# A nanobody against human ISCU, mutation by mutation

The target is the human iron-sulfur cluster assembly enzyme ISCU: YHKKVVDHYENPRNVGSLDKTSKNVGTGLVGAPACGDVMKLQIQVDEKGKIVDARFKTFGCGSAIASSSLATEWVKGKTVEEALTIKNTDIAKELCLPPVKLHCSMLAEDAIKAALADYKLKQEPKKGEAEKK

The starting binder is a nanobody (VHH) of 122 residues: EVQLVESGGGLVQPGGSLTLSCAASGSISSFEVMAWYRQAPGKKRELVAGILRAGFTLYMDSVKGRFTISRDNAKNSVYLQMNSLRAEDTAVYYCAADPELAIPFGGEFAYWGQGTLVTVSS

Structure prediction before any mutation:
């Protein structure tokens, strides 16, 4: 493993869980059949649309853990729209992932997107006062 | 208290097969993740295979294609079918489980068994 991967899986950032029943928390749970990795990534979004907390738990190889650890660092402080721009290629470059491990960075991107989609679904107007100004 | 109990270990010839079983006892209703680890003499404990409640599986490269993990959610049980056994598969095999998704490095599982010895020798 590259030094950056080793750092992330020995000292993972933001390990843990958030309350998935909170309307301000988005949860992404994704798996990659090719490598058998499973990632749970959660975000907490404030009223301004800013990600103020991110947590992960990953079952998988060291590269999968490093990818999800880095992903939680990168989404914190971003808006929902900014976090959607994070790409697996950026994660793979930062961690110097070899070609055989690129699925781990793809899974991390998928986890971010799943968490953001879950968050957005919870904001649907029919649950709130969408017609009221 | 929740206890994990492994069984099925023993002595087997190279190329042989064994099935390991692990059953949970106690008042816990189910596990999200169950896994098998092994520790050979003088080596670190290493992940062998894992399985989620939903059926996703993970195998280390050294056992892929030879070992099959399965689970019975109703019995809170996990199994490891070991085929084409080799001398390097000799180890104490540990069952691990967690009610939540667990990170495999650093022994992040909430519950562990005492282990069952598998010896592969001619």
């Amino acid at each position: 493993y590259h030094k950056k991967v080793v750092d992330h899986y020995e000292n993972p950032r933001n390990v843990g869980s958030l309350d998935k029943t909170s309307k301000n928390v988005g949860t992404g749970l994704v798996g990659a059949p090719a490598c058998g990795d499973v990632m749970k990534l959660q975000i907490q979004v404030d009223e301004k649309g800013k990600i103020v907390d991110a947590r992960f738990k990953t079952f998988g190889c060291g590269s999968a853990i490093a990818s999800s650890s880095l992903a939680t660092e990168w989404v914190k402080g971003k808006t929902v729209e900014e976090a959607l721009t994070i790409k697996n290629t950026d994660i793979a470059k930062e961690l110097c992932l070899p070609p055989v491990k690129l699925h781990c960075s793809m899974l991390a991107e998928d986890a971010i997107k799943a968490a953001l989609a879950d968050y957005k679904l919870k904001q649907e107007p029919k649950k709130g006062e969408a017609e009221k100004k | 208290e929740v206890q994990l109990v492994e069984s099925g270990g023993g002595l087997v010839q190279p190329g042989g097969s064994l099935t390991l079983s692990c059953a949970a006892s106690g008042s816990i209703s189910s596990f999200e993740v169950m896994a098998w680890y092994r520790q050979a003499p003088g080596k670190k404990r290493e992940l062998v295979a894992g399985i989620l409640r939903a059926g996703f599986t993970l195998y280390m490269d050294s056992v892929k294609g030879r070992f099959t993990i399965s689970r019975d959610n109703a019995k809170n049980s996990v199994y490891l079918q070991m085929n084409s056994l080799r001398a390097e598969d000799t180890a104490v095999y540990y069952c691990a489980a967690d009610p939540e998704l667990a990170i495999p490095f650093g022994g992040e599982f909430a519950y562990w068994g005492q282990g069952t010895l598998v010896t592969v020798s001619s």

The site on ISCU combines strand residues (Gly36, Val38, Lys40 and Phe56 through Phe59), helical residues (Tyr9, Gly62, Ile65) and loop residues (Pro12, Val15, Gly60, Cys61). Numbering runs sequentially along each chain and follows no antibody scheme. All structures and binding outcomes here are computed predictions, and none has been measured. Each round mutates the current lead, the best design up to that point.

## CDR2 and CDR3 across the site

Round 1 makes F56N in CDR2 and G106L in CDR3, and predicted affinity increases greatly. The starting nanobody cannot be placed reliably on ISCU, so there are no earlier contacts to compare. Now the binder's Asn56 rests against target Gly36 and hydrogen-bonds to its backbone, while Leu106 meets target Pro12. An amide suits exposed backbone, and leucine offers a nonpolar surface that glycine lacks, but this round cannot divide the credit. The double mutant becomes the current lead.

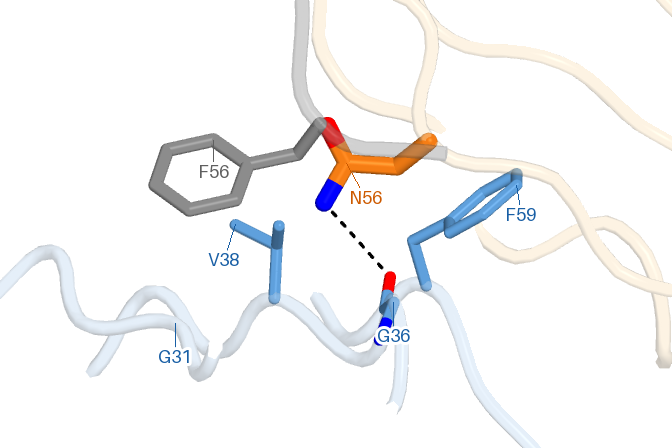
F56N beside ISCU Gly36, Val38 and Phe59, with the old side chain gray, the new one orange and target residues blue. Throughout, dashed lines are the polar contacts of just the one model drawn; the text goes by what most predictions agree on, which may be fewer bonds.

Round 2 pairs L58I with F105K and is predicted to weaken binding. Binder residue 58 stays on ISCU Phe59 and Gly60 and adds Gly36, which Asn56 no longer lies against, while Leu106 gains target Val15. Lys105 touches target Tyr9 and Ile65, as the phenylalanine did. A charge between those largely nonpolar side chains may be costly, though either mutation could be responsible. Neither is kept.

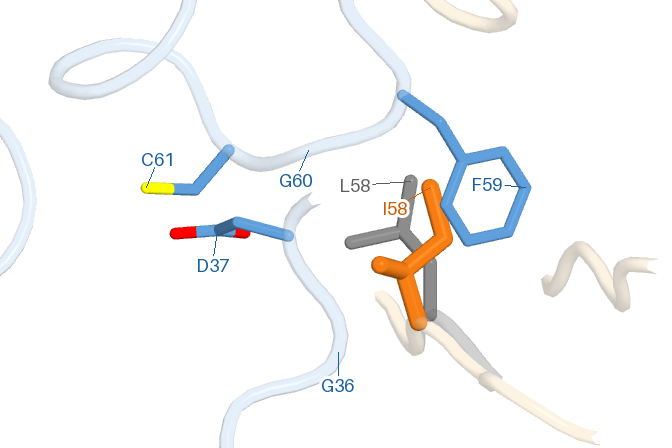
L58I with ISCU Gly36, Phe59 and Gly60.

Round 3 tries F105L and L106W, and by the model the nanobody is less likely to bind. Leu105 adds ISCU Cys61 to Tyr9 and Ile65, and Trp106 spreads from target Pro12 onto Tyr9, Val15 and Ile65. The binder's Asn56 trades its packing against target Gly36 for a hydrogen bond to the Cys35 backbone. These broader contacts do not explain the decline, and the current lead stands.

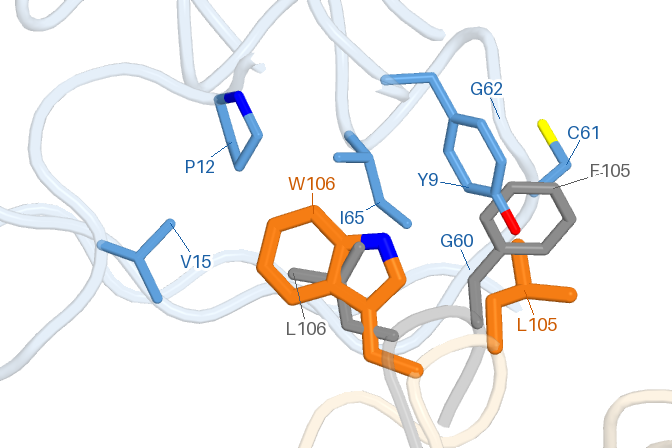
F105L and L106W among ISCU Tyr9, Pro12, Val15, Cys61 and Ile65.

## Along ISCU Lys57 to Gly60

In round 4, A102V increases predicted affinity. The binder's alanine only grazes ISCU Thr58, and valine brushes both Thr58 and Lys57. Such light contact hardly accounts for the gain, although a β-branched residue might help steady CDR3. Val102 joins the current lead.

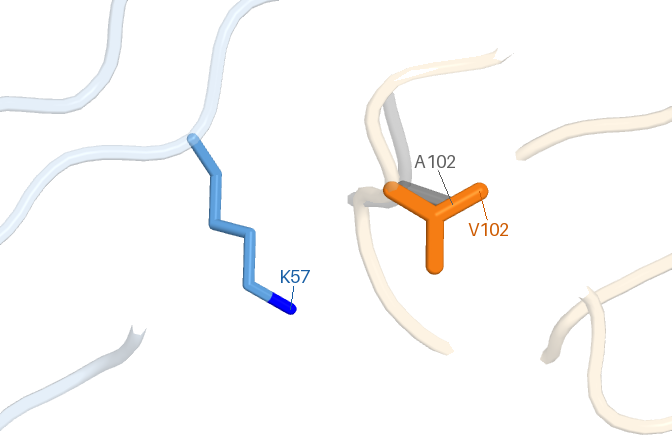
A102V next to ISCU Lys57.

Round 5 makes L58I alone, and predicted affinity decreases. Both isomers lie against ISCU Phe59 and Gly60, so the partners are unchanged. The likely difference is shape, since isoleucine branches closer to the backbone and may fit this surface less comfortably. Leu58 stays, and the loss in round 2 cannot simply be blamed on lysine.

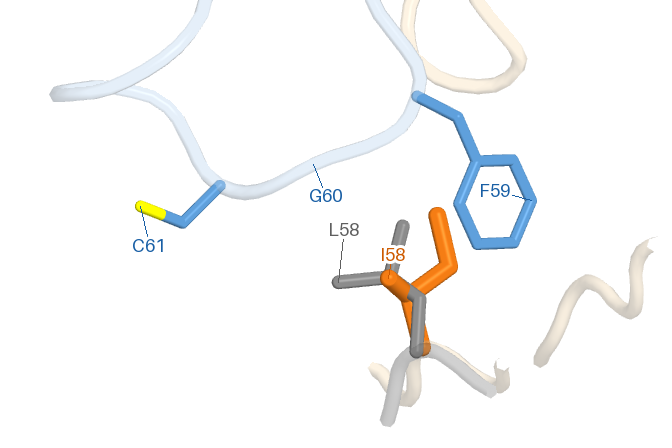
L58I against ISCU Phe59, Gly60 and Cys61.

## CDR3 near ISCU Tyr9 and Ile65

Round 6 combines F105I and L106Y, leaving predicted affinity essentially unchanged. Ile105 keeps the contacts with ISCU Tyr9 and Ile65. Where the current lead's Leu106 covers target Pro12 and Val15, tyrosine retains Pro12, gives up Val15 and hydrogen-bonds to the backbone of Tyr9. Binder Asn56 again exchanges packing at target Gly36 for a bond to the Cys35 backbone. Gains and losses may cancel, and the pair is not carried forward.

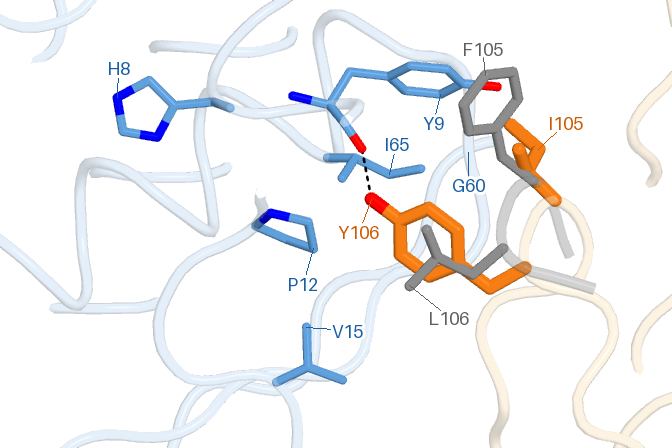
L106Y and F105I with ISCU Tyr9, Pro12, Val15 and Ile65.

Round 7 introduces V102Y and F105Y, which together are predicted to weaken binding sharply. Tyr102 remains peripheral, skimming ISCU Thr58 and Phe59 instead of Lys57 and Thr58. Tyr105 adds target Cys61 to Tyr9 and Ile65, but its neighbour Leu106 loses target Pro12. A new salt bridge from binder Glu100 to ISCU Lys57 does not compensate, nor does Asn56 reaching target Val38. The bulkier side chains may displace CDR3, and both are dropped.

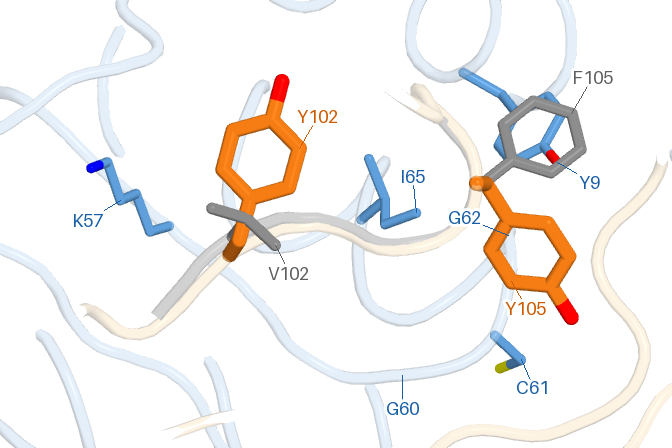
F105Y and V102Y near ISCU Tyr9, Lys57, Cys61 and Ile65.

## The ISCU strands and their neighbours

With N56F in round 8, predicted affinity decreases. In the current lead, Asn56 simply lies against ISCU Gly36, whereas phenylalanine spans Pro33, Gly36, Asp37, Val38 and Phe59. The ring may be covering polar backbone and an acidic residue without offering a hydrogen-bond partner. This isolated reversal suggests that F56N contributes to the gain in round 1, and Asn56 is retained.

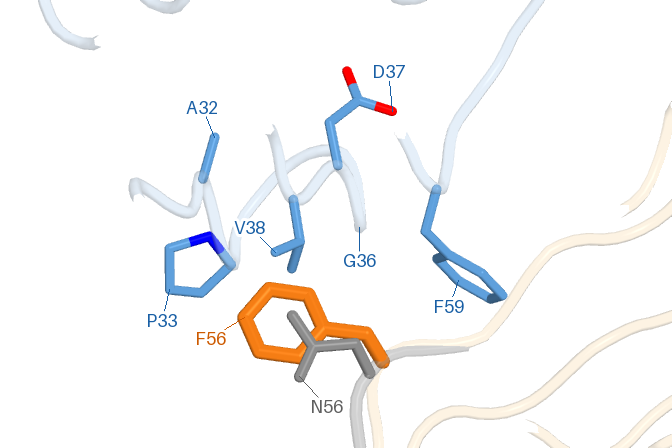
N56F with ISCU Pro33, Gly36, Asp37, Val38 and Phe59.

Round 9 makes I103Y, and the model finds the nanobody far less likely to bind. The binder's Ile103 nestles among ISCU Val15, Phe56, Lys57, Thr58 and Ile65, where loop, strand and helix meet. With tyrosine, no reliable binding arrangement emerges. A long, rigid ring with a polar tip probably cannot fit the space that isoleucine fills, and the current lead is unchanged.

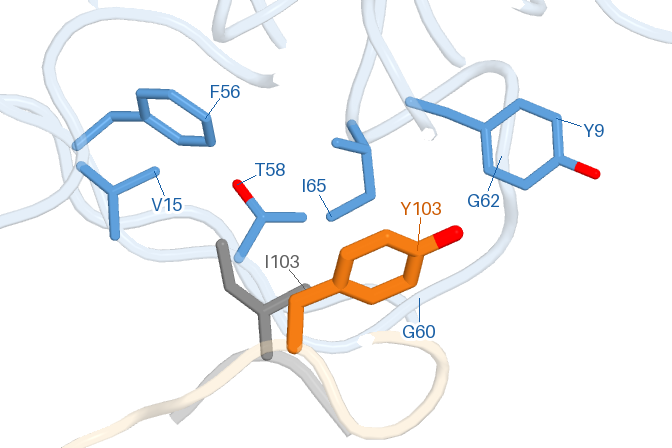
I103Y amid ISCU Val15, Phe56, Thr58 and Ile65.

Round 10 brings V33I in CDR1 together with F105M, and predicted affinity increases slightly. Ile33 leans on ISCU Phe59, just as valine did. Met105 keeps target Tyr9 and Ile65 and also reaches Cys61. Flexible methionine may follow this surface a little better, but the small gain belongs to the pair. Both enter the current lead.

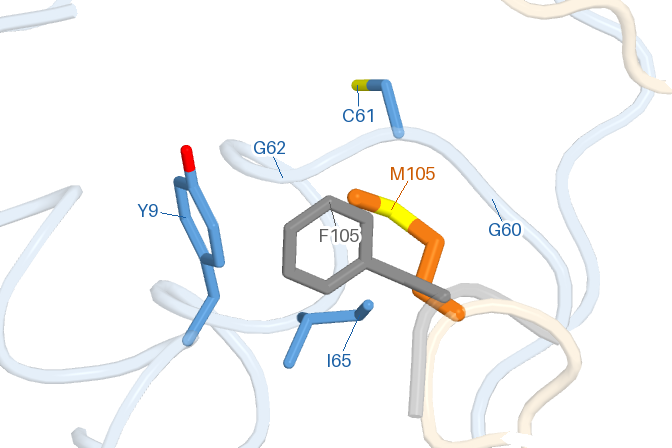
F105M beside ISCU Tyr9, Cys61 and Ile65.

Round 11 applies I103Y to this updated lead, and it is predicted to weaken binding severely. Isoleucine has the same ISCU partners as before, and the tyrosine variant again cannot be placed with confidence. The same result in two backgrounds points to a local problem of fit. Ile103 remains.

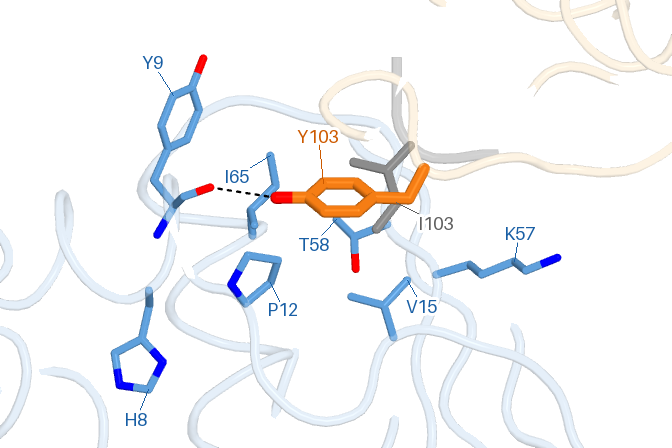
I103Y with ISCU Tyr9, Val15, Lys57, Thr58 and Ile65.

## Around ISCU Phe59

Round 12 changes CDR2 with N56Q and L58W, and predicted affinity decreases steeply. The current lead's Asn56 touches ISCU Gly36 and Phe59 and hydrogen-bonds to the Gly36 backbone. The longer glutamine touches target Gly36 and Val38 but loses that bond. Trp58 keeps target Phe59 and lets go of Gly60. Although binder Glu108 gains packing and a salt bridge with ISCU Lys57, the enlarged CDR2 seems to sit less well. Neither mutation is adopted.

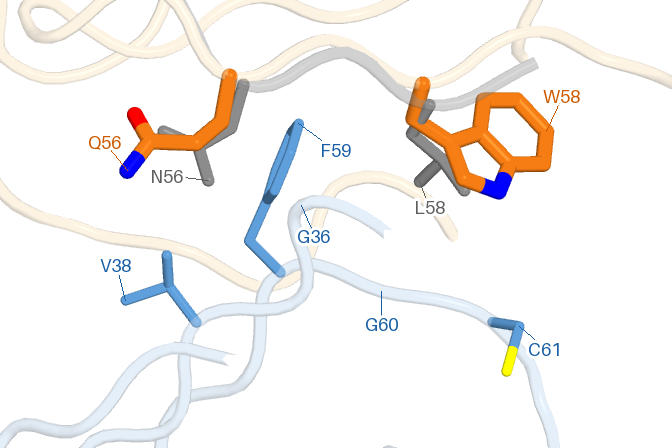
N56Q and L58W facing ISCU Gly36, Val38, Phe59 and Gly60.

After I33V and M105P in round 13, the nanobody is about as likely to bind, by the model. Val33 still meets ISCU Phe59, and Pro105 holds target Tyr9 and Ile65 while losing Cys61. Binder Asn56 also slips off target Phe59. Neither lost contact appears essential, which fits the small size of the gain in round 10. The current lead keeps Ile33 and Met105.

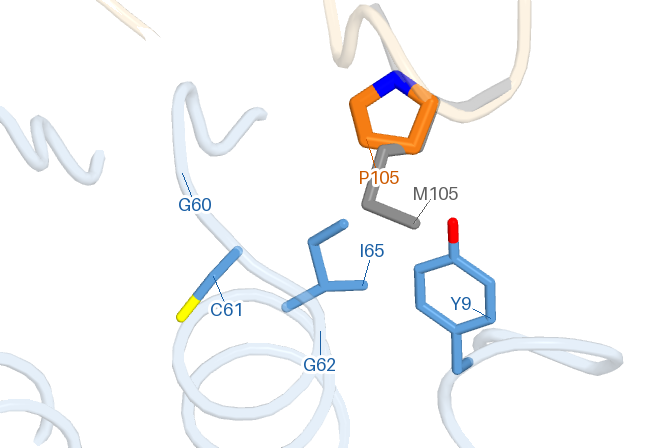
M105P near ISCU Tyr9, Cys61 and Ile65.

Round 14 makes L58T and P104V, giving a large decrease in predicted affinity. Both positions still touch ISCU Phe59, but Thr58 loses target Gly60, and binder Ile103 comes away from target Lys57 and Thr58. New contacts do not make up for this: ISCU Lys57 forms a salt bridge with binder Glu100 and a hydrogen bond with the Leu101 backbone, and Met105 reaches target Gly62. Removing proline may reshape CDR3, and threonine offers less nonpolar surface, but their effects cannot be separated. Both are discarded.

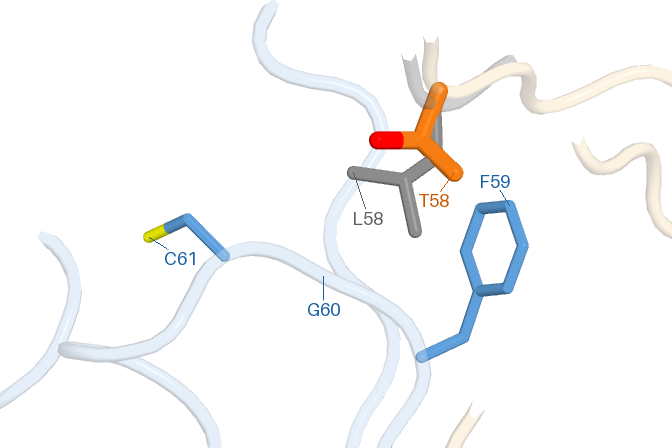
L58T beside ISCU Phe59, Gly60 and Cys61.

## The interface as a whole

The best design is the one from round 10, which carries V33I, F56N, A102V, F105M and G106L and is predicted to bind far better than the start.

Its sequence is: EVQLVESGGGLVQPGGSLTLSCAASGSISSFEIMAWYRQAPGKKRELVAGILRAGNTLYMDSVKGRFTISRDNAKNSVYLQMNSLRAEDTAVYYCAADPELVIPMLGEFAYWGQGTLVTVSS

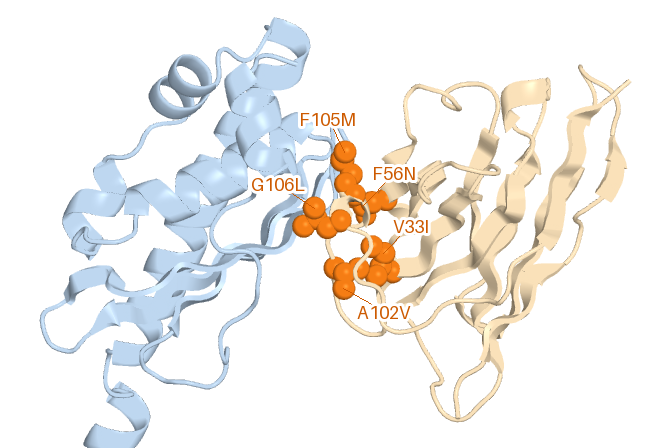
The final complex, with ISCU pale blue, the nanobody pale orange and the side chains that differ from the start as orange spheres.

The predictions favor a mostly nonpolar binding surface built from medium-sized side chains. The binder's Ile33, Leu52, Leu58 and Pro104 gather around ISCU Phe59, while Ile103 appears to anchor CDR3 between target Val15, Ile65 and the strand from Phe56 to Thr58. Binder Leu101 lies along target Lys57, and valine is preferred to alanine beside it at 102. At binder position 56, the model favors a small amide that can reach the backbone of ISCU Gly36.

Binder position 105, facing target Tyr9 and Ile65, seems to accept several nonpolar shapes. Leucine at 106 covers target Pro12 and Val15, with tyrosine tolerated there alongside Ile105.

The clearest things to avoid in the binder are tyrosine at 103, phenylalanine at 56 and isoleucine at 58, and every other variant that replaces Leu58 also fares worse. Wider contact is no assurance of higher predicted affinity, and new salt bridges to ISCU Lys57 do not rescue designs that lose packing elsewhere.